The nanobody covered a mostly helical surface of its target, a DUF2489 domain-containing protein from Xanthomonadaceae. There, acidic side chains lay beside aromatic and aliphatic ones, and the binder reached them through CDR2 and CDR3. Every structure and binding outcome here was predicted by computation rather than measured.

Target sequence: MTQHMSHEEYIQSVRTRVVEICSGILDGTFPVLEGCRLLSSLRWEAQVDQSDTDFDTFTAIDSETDALPIGEVRRNWDPEALQALEPEIRSATEWASSLALPACKAVVQRFGA

Starting nanobody: QVQLVESGGGSVQPGESLRLSCQASGRSVSDLSMAWYRQAPGKQRELVARIFTVGIIIYGDSAWGRFTISRDNTRNTVYLQMTSLNVEDTAVYYCNGVPKFRGGLEDSGDYWGRGTQVTVSS

Computed backbone of the complex, before any changes:
Amino acid sequence: MTQHMSHEEYIQSVRTRVVEICSGILDGTFPVLEGCRLLSSLRWEAQVDQSDTDFDTFTAIDSETDALPIGEVRRNWDPEALQALEPEIRSATEWASSLALPACKAVVQRFGA
Amino acid sequence: QVQLVESGGGSVQPGESLRLSCQASGRSVSDLSMAWYRQAPGKQRELVARIFTVGIIIYGDSAWGRFTISRDNTRNTVYLQMTSLNVEDTAVYYCNGVPKFRGGLEDSGDYWGRGTQVTVSS
């Protein structure tokens, strides 16, 4: 029997997931491009303000990198094509990290306190 | 060949305003994620403001509430309007441009200007 969550319990579960993803980006255990994509998708469910600059950062990184095969979609790509994209994915990852790390730190402080 | 040229720097008193300009050539500013960074002596370079290709804007902590980034596609220029300047804003300000990642196309490397000096002193 699936346990029914209250609205507040659901929002907190989403915010816990957000903190987990952000913490993984910060300690290097979660890929930054995939993490930003997930964080952007969780924005509404986490009840984040439309003017939140940290989530704006995640959304913008997702938008700037949406042509790159990251996460599960890589399974559908030719291995040679993936290898040819590796330099661009590495460059995007370095660029994204410089923007996402401060944003992740701020989010963990706000949600994890 | 993409070139970014900053201008508008100078010396001002605390509380005054400056407007920096970054004019691009060789590529449209609408195709670049454009940013201002700054570096004070002995400090790491830091983000001041960024306007992404999709129009989203972010500000670094030091710029929040005082600086505004904007883009003029007609002049192929990005601006940084700085207000309420203080001595901590003294730095070289650099324009940066990063092409959108397109998945297997041309080199997308970062573009940087030479910088423009801003000095705030009483």
């Amino acid at each position: 029997m699936t346990q029914h969550m209250s609205h507040e319990e659901y929002i907190q579960s989403v915010r816990t997931r957000v903190v987990e993803i952000c913490s993984g980006i910060l300690d290097g255990t979660f890929p930054v491009l995939e993490g930003c994509r997930l964080l952007s998708s969780l924005r509404w469910e986490a009840q984040v303000d439309q003017s939140d600059t940290d989530f704006d950062t995640f959304t913008a990184i997702d938008s700037e990198t949406d042509a790159l095969p990251i996460g599960e979609v890589r399974r559908n790509w030719d291995p040679e094509a993936l290898q040819a994209l590796e330099p661009e994915i590495r460059s995007a990852t370095e660029w994204a990290s410089s923007l996402a790390l401060p944003a992740c730190k701020a989010v963990v402080q706000r949600f994890g306190a | 060949q993409v070139q970014l040229v900053e201008s508008g720097g100078g010396s001002v008193q605390p509380g005054e305003s400056l407007r920096l300009s970054c004019q691009a050539s060789g590529r449209s500013v609408s195709d670049l994620s454009m940013a201002w960074y700054r570096q004070a002596p002995g400090k790491q370079r830091e983000l001041v403001a960024r306007i992404f290709t999709v129009g989203i804007i972010i500000y670094g902590d030091s710029a929040w509430g005082r600086f505004t980034i904007s883009r003029d596609n007609t002049r192929n220029t990005v601006y940084l309007q700085m207000t309420s300047l203080n001595v901590e804003d003294t730095a070289v300000y650099y324009c940066n441009g990063v092409p959108k990642f397109r998945g297997g196309l041309e080199d997308s490397g970062d573009y940087w200007g030479r910088g423009t000096q801003v000095t705030v002193s009483s």

Numbering runs sequentially along each chain, not by an antibody scheme. Substitutions always refer to the binder, and each variant was built on the baseline, the best design up to that point.

Think of S33F, F52N and I58L together as a large downgrade to predicted binding. The variant could not be placed reliably on the target. In CDR2, F52 had rested on target A60, E64, W95 and L99, and I58 on target T57, while S33 in CDR1 only grazed the surface. Small, polar asparagine probably made a poor cover for that largely hydrophobic patch.

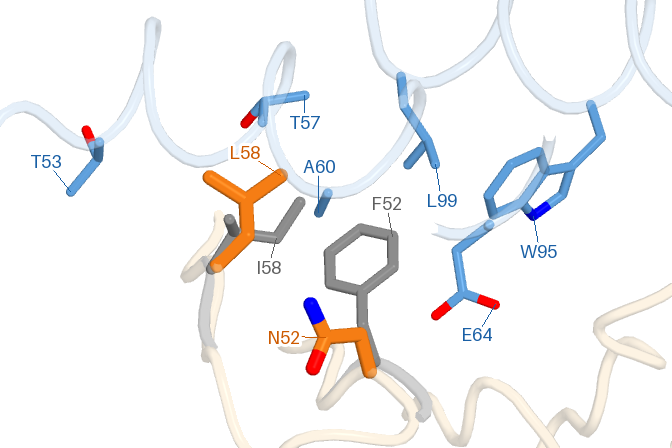
F52N and I58L laid onto the baseline pose near target T57, A60, E64, W95 and L99, with old side chains gray, new ones orange and target residues blue. Throughout, dashed lines are the polar contacts of just the one model drawn; the text counts only contacts that most of the models share.

With I58R, F101V and G103N, the binder was a far weaker predicted hit than the baseline, and its position became uncertain. In CDR3, F101 had formed a backbone hydrogen bond with target E64 and lain against T65, L68, S91, A92 and W95, while the G103 backbone bonded to target E88. Valine was probably too short to span the ring's site.

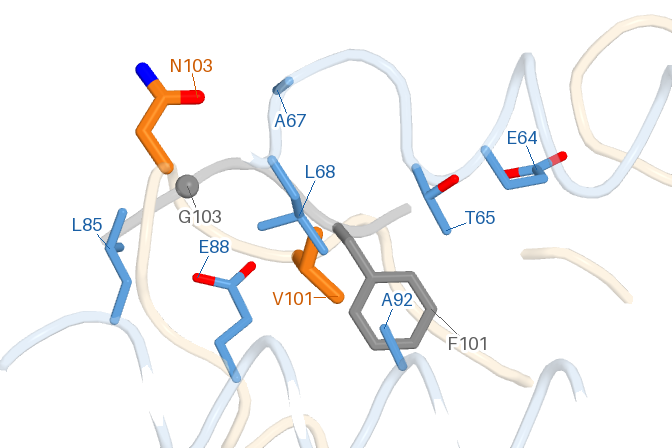
F101V and G103N laid onto the baseline pose near target E64, L68, E88 and A92.

For K100H, R102F and G103N, the computed outcome was negative for binding. H100 added hydrogen bonds to target S63, E64 and D66, and F102 gained packing on target A67, L68, W77 and L85. However, N103 lost glycine's bond to target E88. That loss, or the removal of positive charges near an acidic surface, may have outweighed the new contacts.

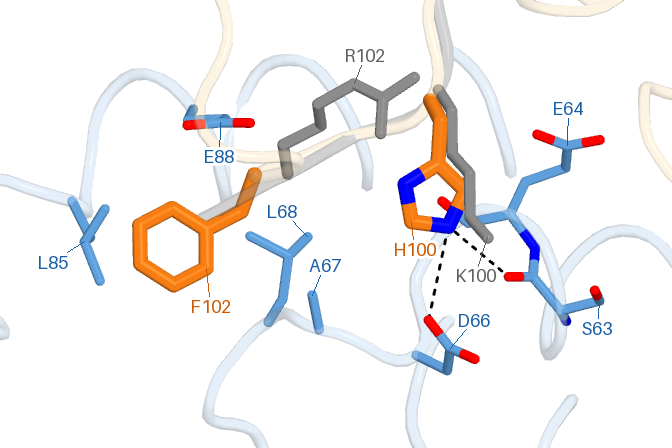
K100H and R102F near target S63, E64, D66, L68 and L85.

I58E with F101R drew a strongly unfavorable binding prediction, and no dependable complex emerged. Both substitutions put charge where hydrophobic side chains had touched the target. Arginine might seem suited to the nearby target glutamates, but it probably could not replace the ring against target L68 and W95.

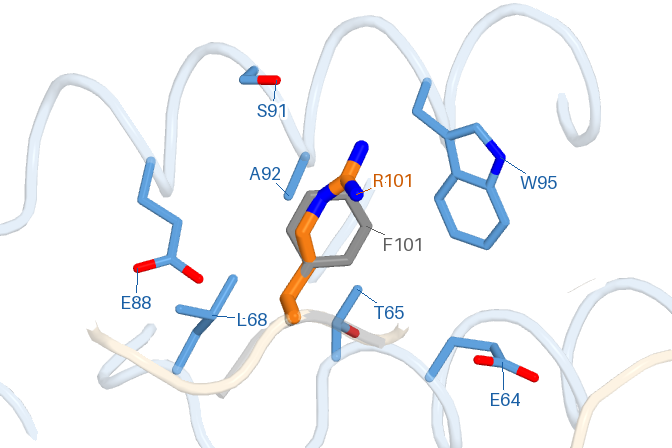
F101R near target E64, L68, E88 and W95.

Following R50E and V98I, the binder was expected to bind less tightly. Position 50 still only brushed target W95 and L99, and I98 leaned on target W95 as valine had. The contacts did not explain the decline, though reversing a charge toward an acidic target may have contributed.

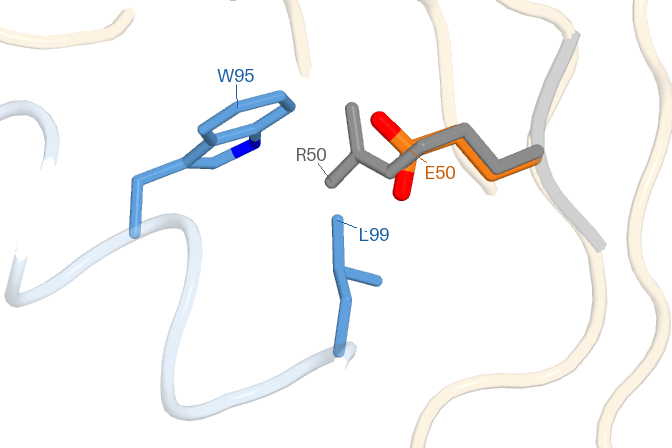
R50E near target W95 and L99.

F52M with F101Q amounted to a large predicted downgrade, leaving no trustworthy binding geometry. Both phenylalanines had touched target W95. Methionine kept hydrophobic character and glutamine offered hydrogen bonds, but neither had the flat, rigid face that this surface seemed to suit.

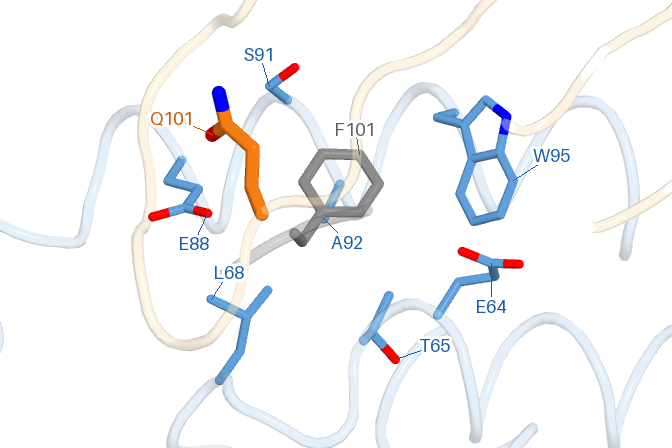
F101Q laid onto the baseline pose near target L68, A92 and W95.

Carrying I58F and G103S, the binder was a much weaker hit in the prediction and found no settled position. A bulkier ring may have crowded target T57, or serine may have disturbed the backbone through which G103 bonded to target E88. The pairing left the cause open.

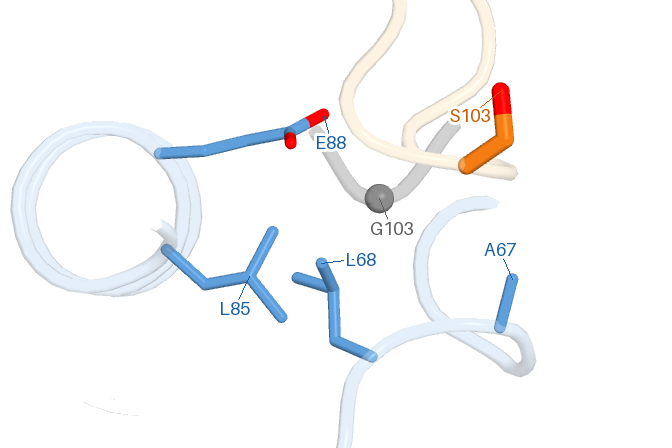
G103S near target A67, L68, L85 and E88.

Computed against the baseline, S33D with R50L was strongly negative for binding, with no reliable placement. Both original residues had made only glancing contact, S33 with target E64 and W95, and R50 with target W95 and L99. Aspartate close to target E64 may have introduced repulsion.

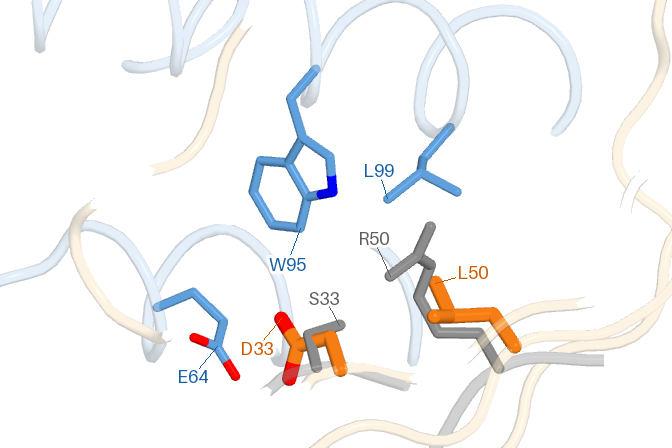
S33D and R50L near target E64, W95 and L99.

T53H and I56V were evaluated together, and the predicted effect on binding was unfavorable. H53 kept the backbone hydrogen bond and packing with target E64 but lost threonine's side-chain bond to it. The shorter V56 still reached target D56 and A60 but no longer T59. Either loss could have loosened CDR2.

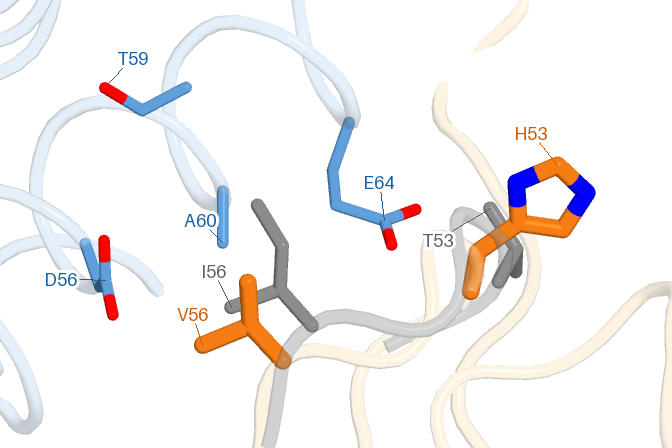
I56V and T53H near target D56, T59, A60 and E64.

After V54I and G104H, the binder was expected to bind more tightly, and this variant became the baseline. I54 rested on target S63 as valine had, and H104 preserved the backbone bond to target E88. Isoleucine may have fitted more snugly, but the unchanged contacts gave no clear explanation.

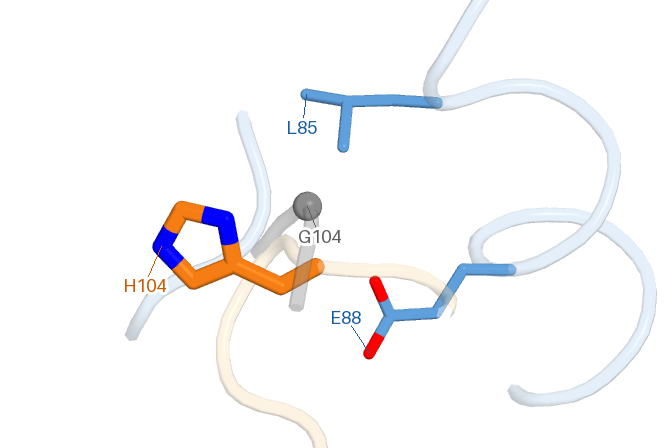
G104H near target L85 and E88.

Think of F101L with H104K as a steep downgrade in modelled binding. K104 kept the backbone bond to target E88. L101 still touched target L68, E88 and A92, but lost T65, S91, W95 and the backbone bond with E64. This suggested that hydrophobicity alone was insufficient at position 101 without the ring's size and shape.

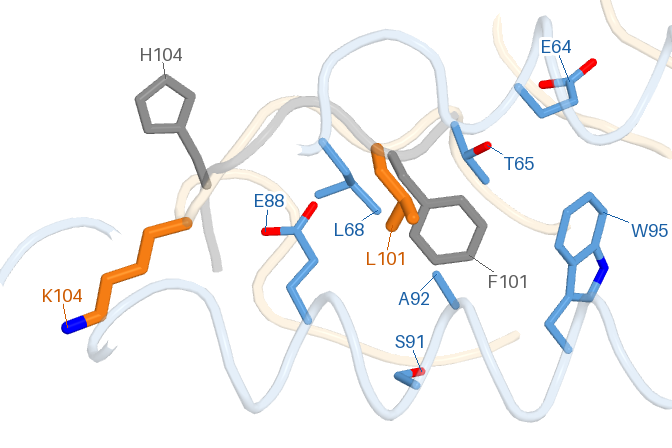
F101L and H104K near target E64, L68, E88 and W95.

The variant with V98K and G103A was a far weaker predicted hit, and its pose was unresolved. Lysine brought a charge to where valine had met target W95, plausibly at a cost in lost hydration. Alanine also restricted a backbone that had bonded to target E88, so neither could be singled out.

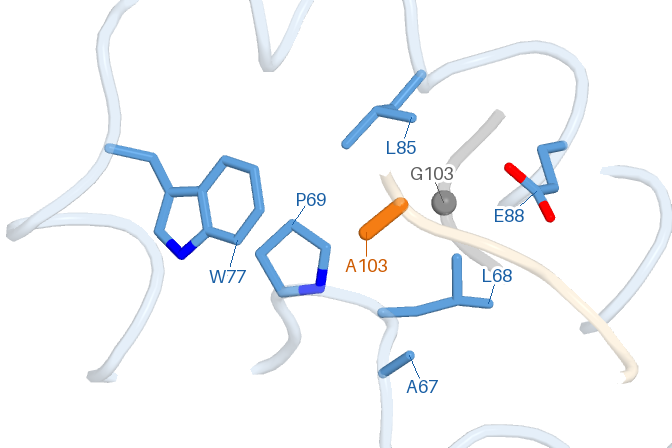
G103A near target L68, W77, L85 and E88.

For S33Y, K100L and L105I, the computed result was sharply negative, without a credible complex. K100 had lain against target E64, and leucine removed its complementary charge. Tyrosine may have been too large beside target W95, while L105 had only skimmed target A84 and E88.

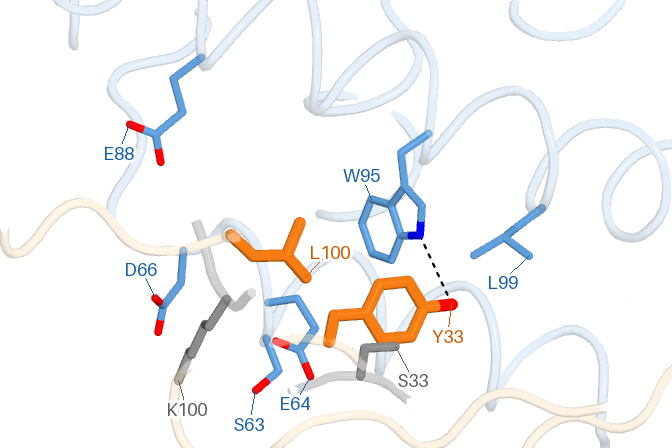
K100L and S33Y near target E64, D66 and W95.

The predicted call on F52D with T53D was strongly unfavorable, and the binder could not be positioned with confidence. The pair removed the ring from target W95 and L99 and set carboxylates where both residues had touched target E64. Lost packing and repulsion were both likely.

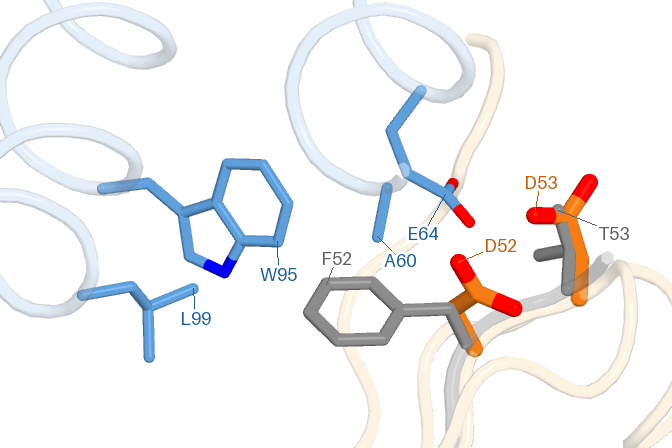
F52D and T53D laid onto the baseline pose near target A60, E64, W95 and L99.

Following T53Y, F101R and G103Y, the binder was expected to bind far less tightly, with no convincing pose. The variant gave up threonine's hydroxyl at target E64 and the ring against target W95, and added bulk beside target E88. Any of these could have unseated it.

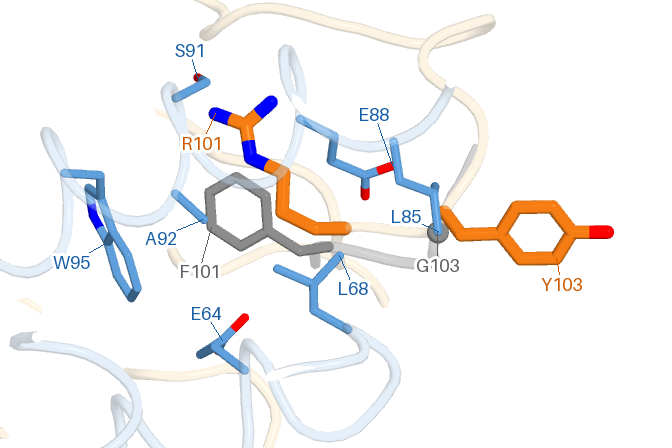
F101R and G103Y near target E64, L85, E88 and W95.

T53R with I56H was an upgrade to predicted binding and became the baseline. R53 exchanged threonine's side-chain hydrogen bond to target E64 for a salt bridge, kept the backbone bond, and also bonded to the target S63 backbone. H56 gave up target T59 but added packing and hydrogen bonds at target T53 and T57. Elsewhere, I54 reached target A60 and K100 formed a salt bridge with target D66, while F52 left target E64. Better polar pairing probably drove the gain, though neither substitution was tested alone.

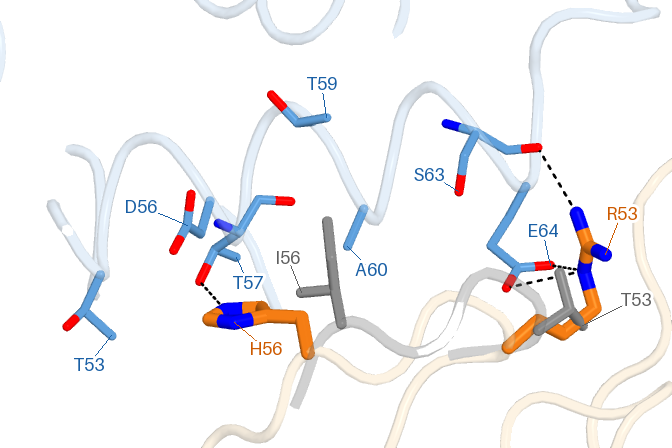
I56H and T53R near target T53, T57, S63 and E64.

With R53I and G103A, the binder was a much weaker modelled hit than the baseline. I53 retained the backbone bond and packing with target E64 but lost the salt bridge and the bond to target S63. A103 touched target W77 instead of bonding to E88, and H56 lost its bond to the target T53 backbone. Both loops appeared less firmly anchored.

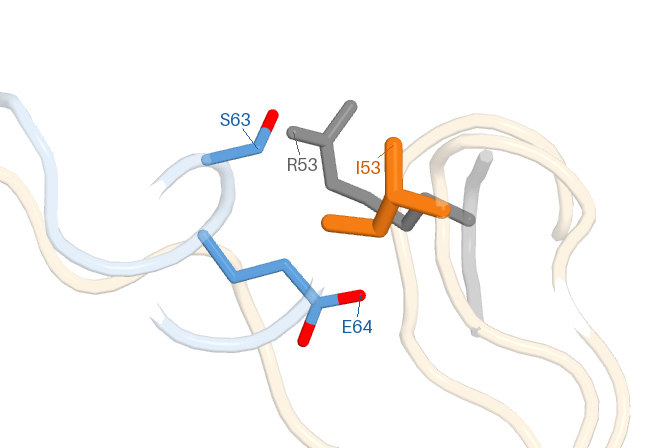
R53I near target S63 and E64.

Computed against the baseline, R50L, G103A and H104G were positive for binding and were carried forward. L50 rested on target L99 as arginine had by then, a natural hydrophobic match. A103 added packing on target L85, and both it and G104 kept backbone bonds to target E88. K100 gained a bond to the target S63 backbone and S108 reached target E88, while R53 lost its bonds involving backbone atoms. Restoring glycine at 104 may have let the loop accommodate alanine at 103. R50L and G103A had both appeared in weaker variants, so their companions evidently mattered.

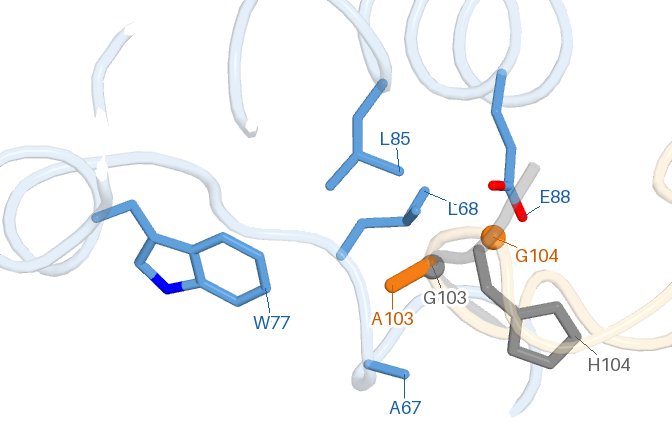
G103A and H104G near target L68, W77, L85 and E88.

That variant was the best overall, with a confidently modelled interface and far better predicted binding than the start. It retained R50L, T53R, V54I, I56H and G103A.

Final nanobody: QVQLVESGGGSVQPGESLRLSCQASGRSVSDLSMAWYRQAPGKQRELVALIFRIGHIIYGDSAWGRFTISRDNTRNTVYLQMTSLNVEDTAVYYCNGVPKFRAGLEDSGDYWGRGTQVTVSS

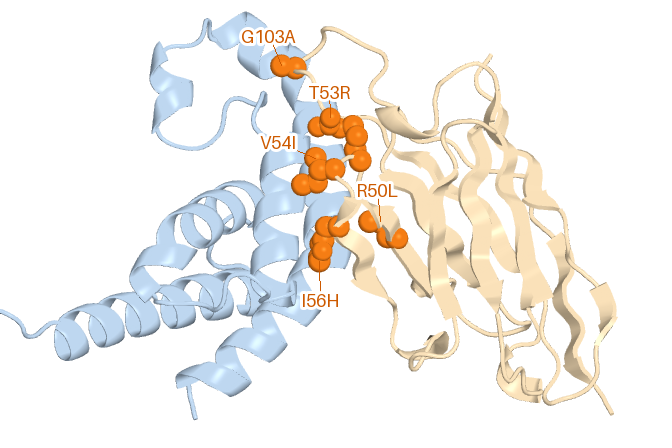
The whole final complex, with the target pale blue, the binder pale orange and side chains that differ from the start as orange spheres.

The predictions favored a hydrophobic center built on binder F52 and F101, both against target W95, supported by aliphatic L50, V98 and I58. Around it, they favored R53 and K100 facing target E64 and D66, H56 bonding to target T53 and T57, and I54 against target A60 and S63. Binder residues 102 to 104 held target E88 through their backbone, with glycine or, in the right context, alanine at 103.

Because substitutions always came in groups, the warnings apply most firmly to combinations. The predictions disfavored every variant that replaced either phenylalanine, introduced an acidic residue, enlarged S33 or put anything larger than alanine at 103. They favored keeping the aromatic center and the CDR3 backbone bonds intact while matching charges and hydrogen bonds around them.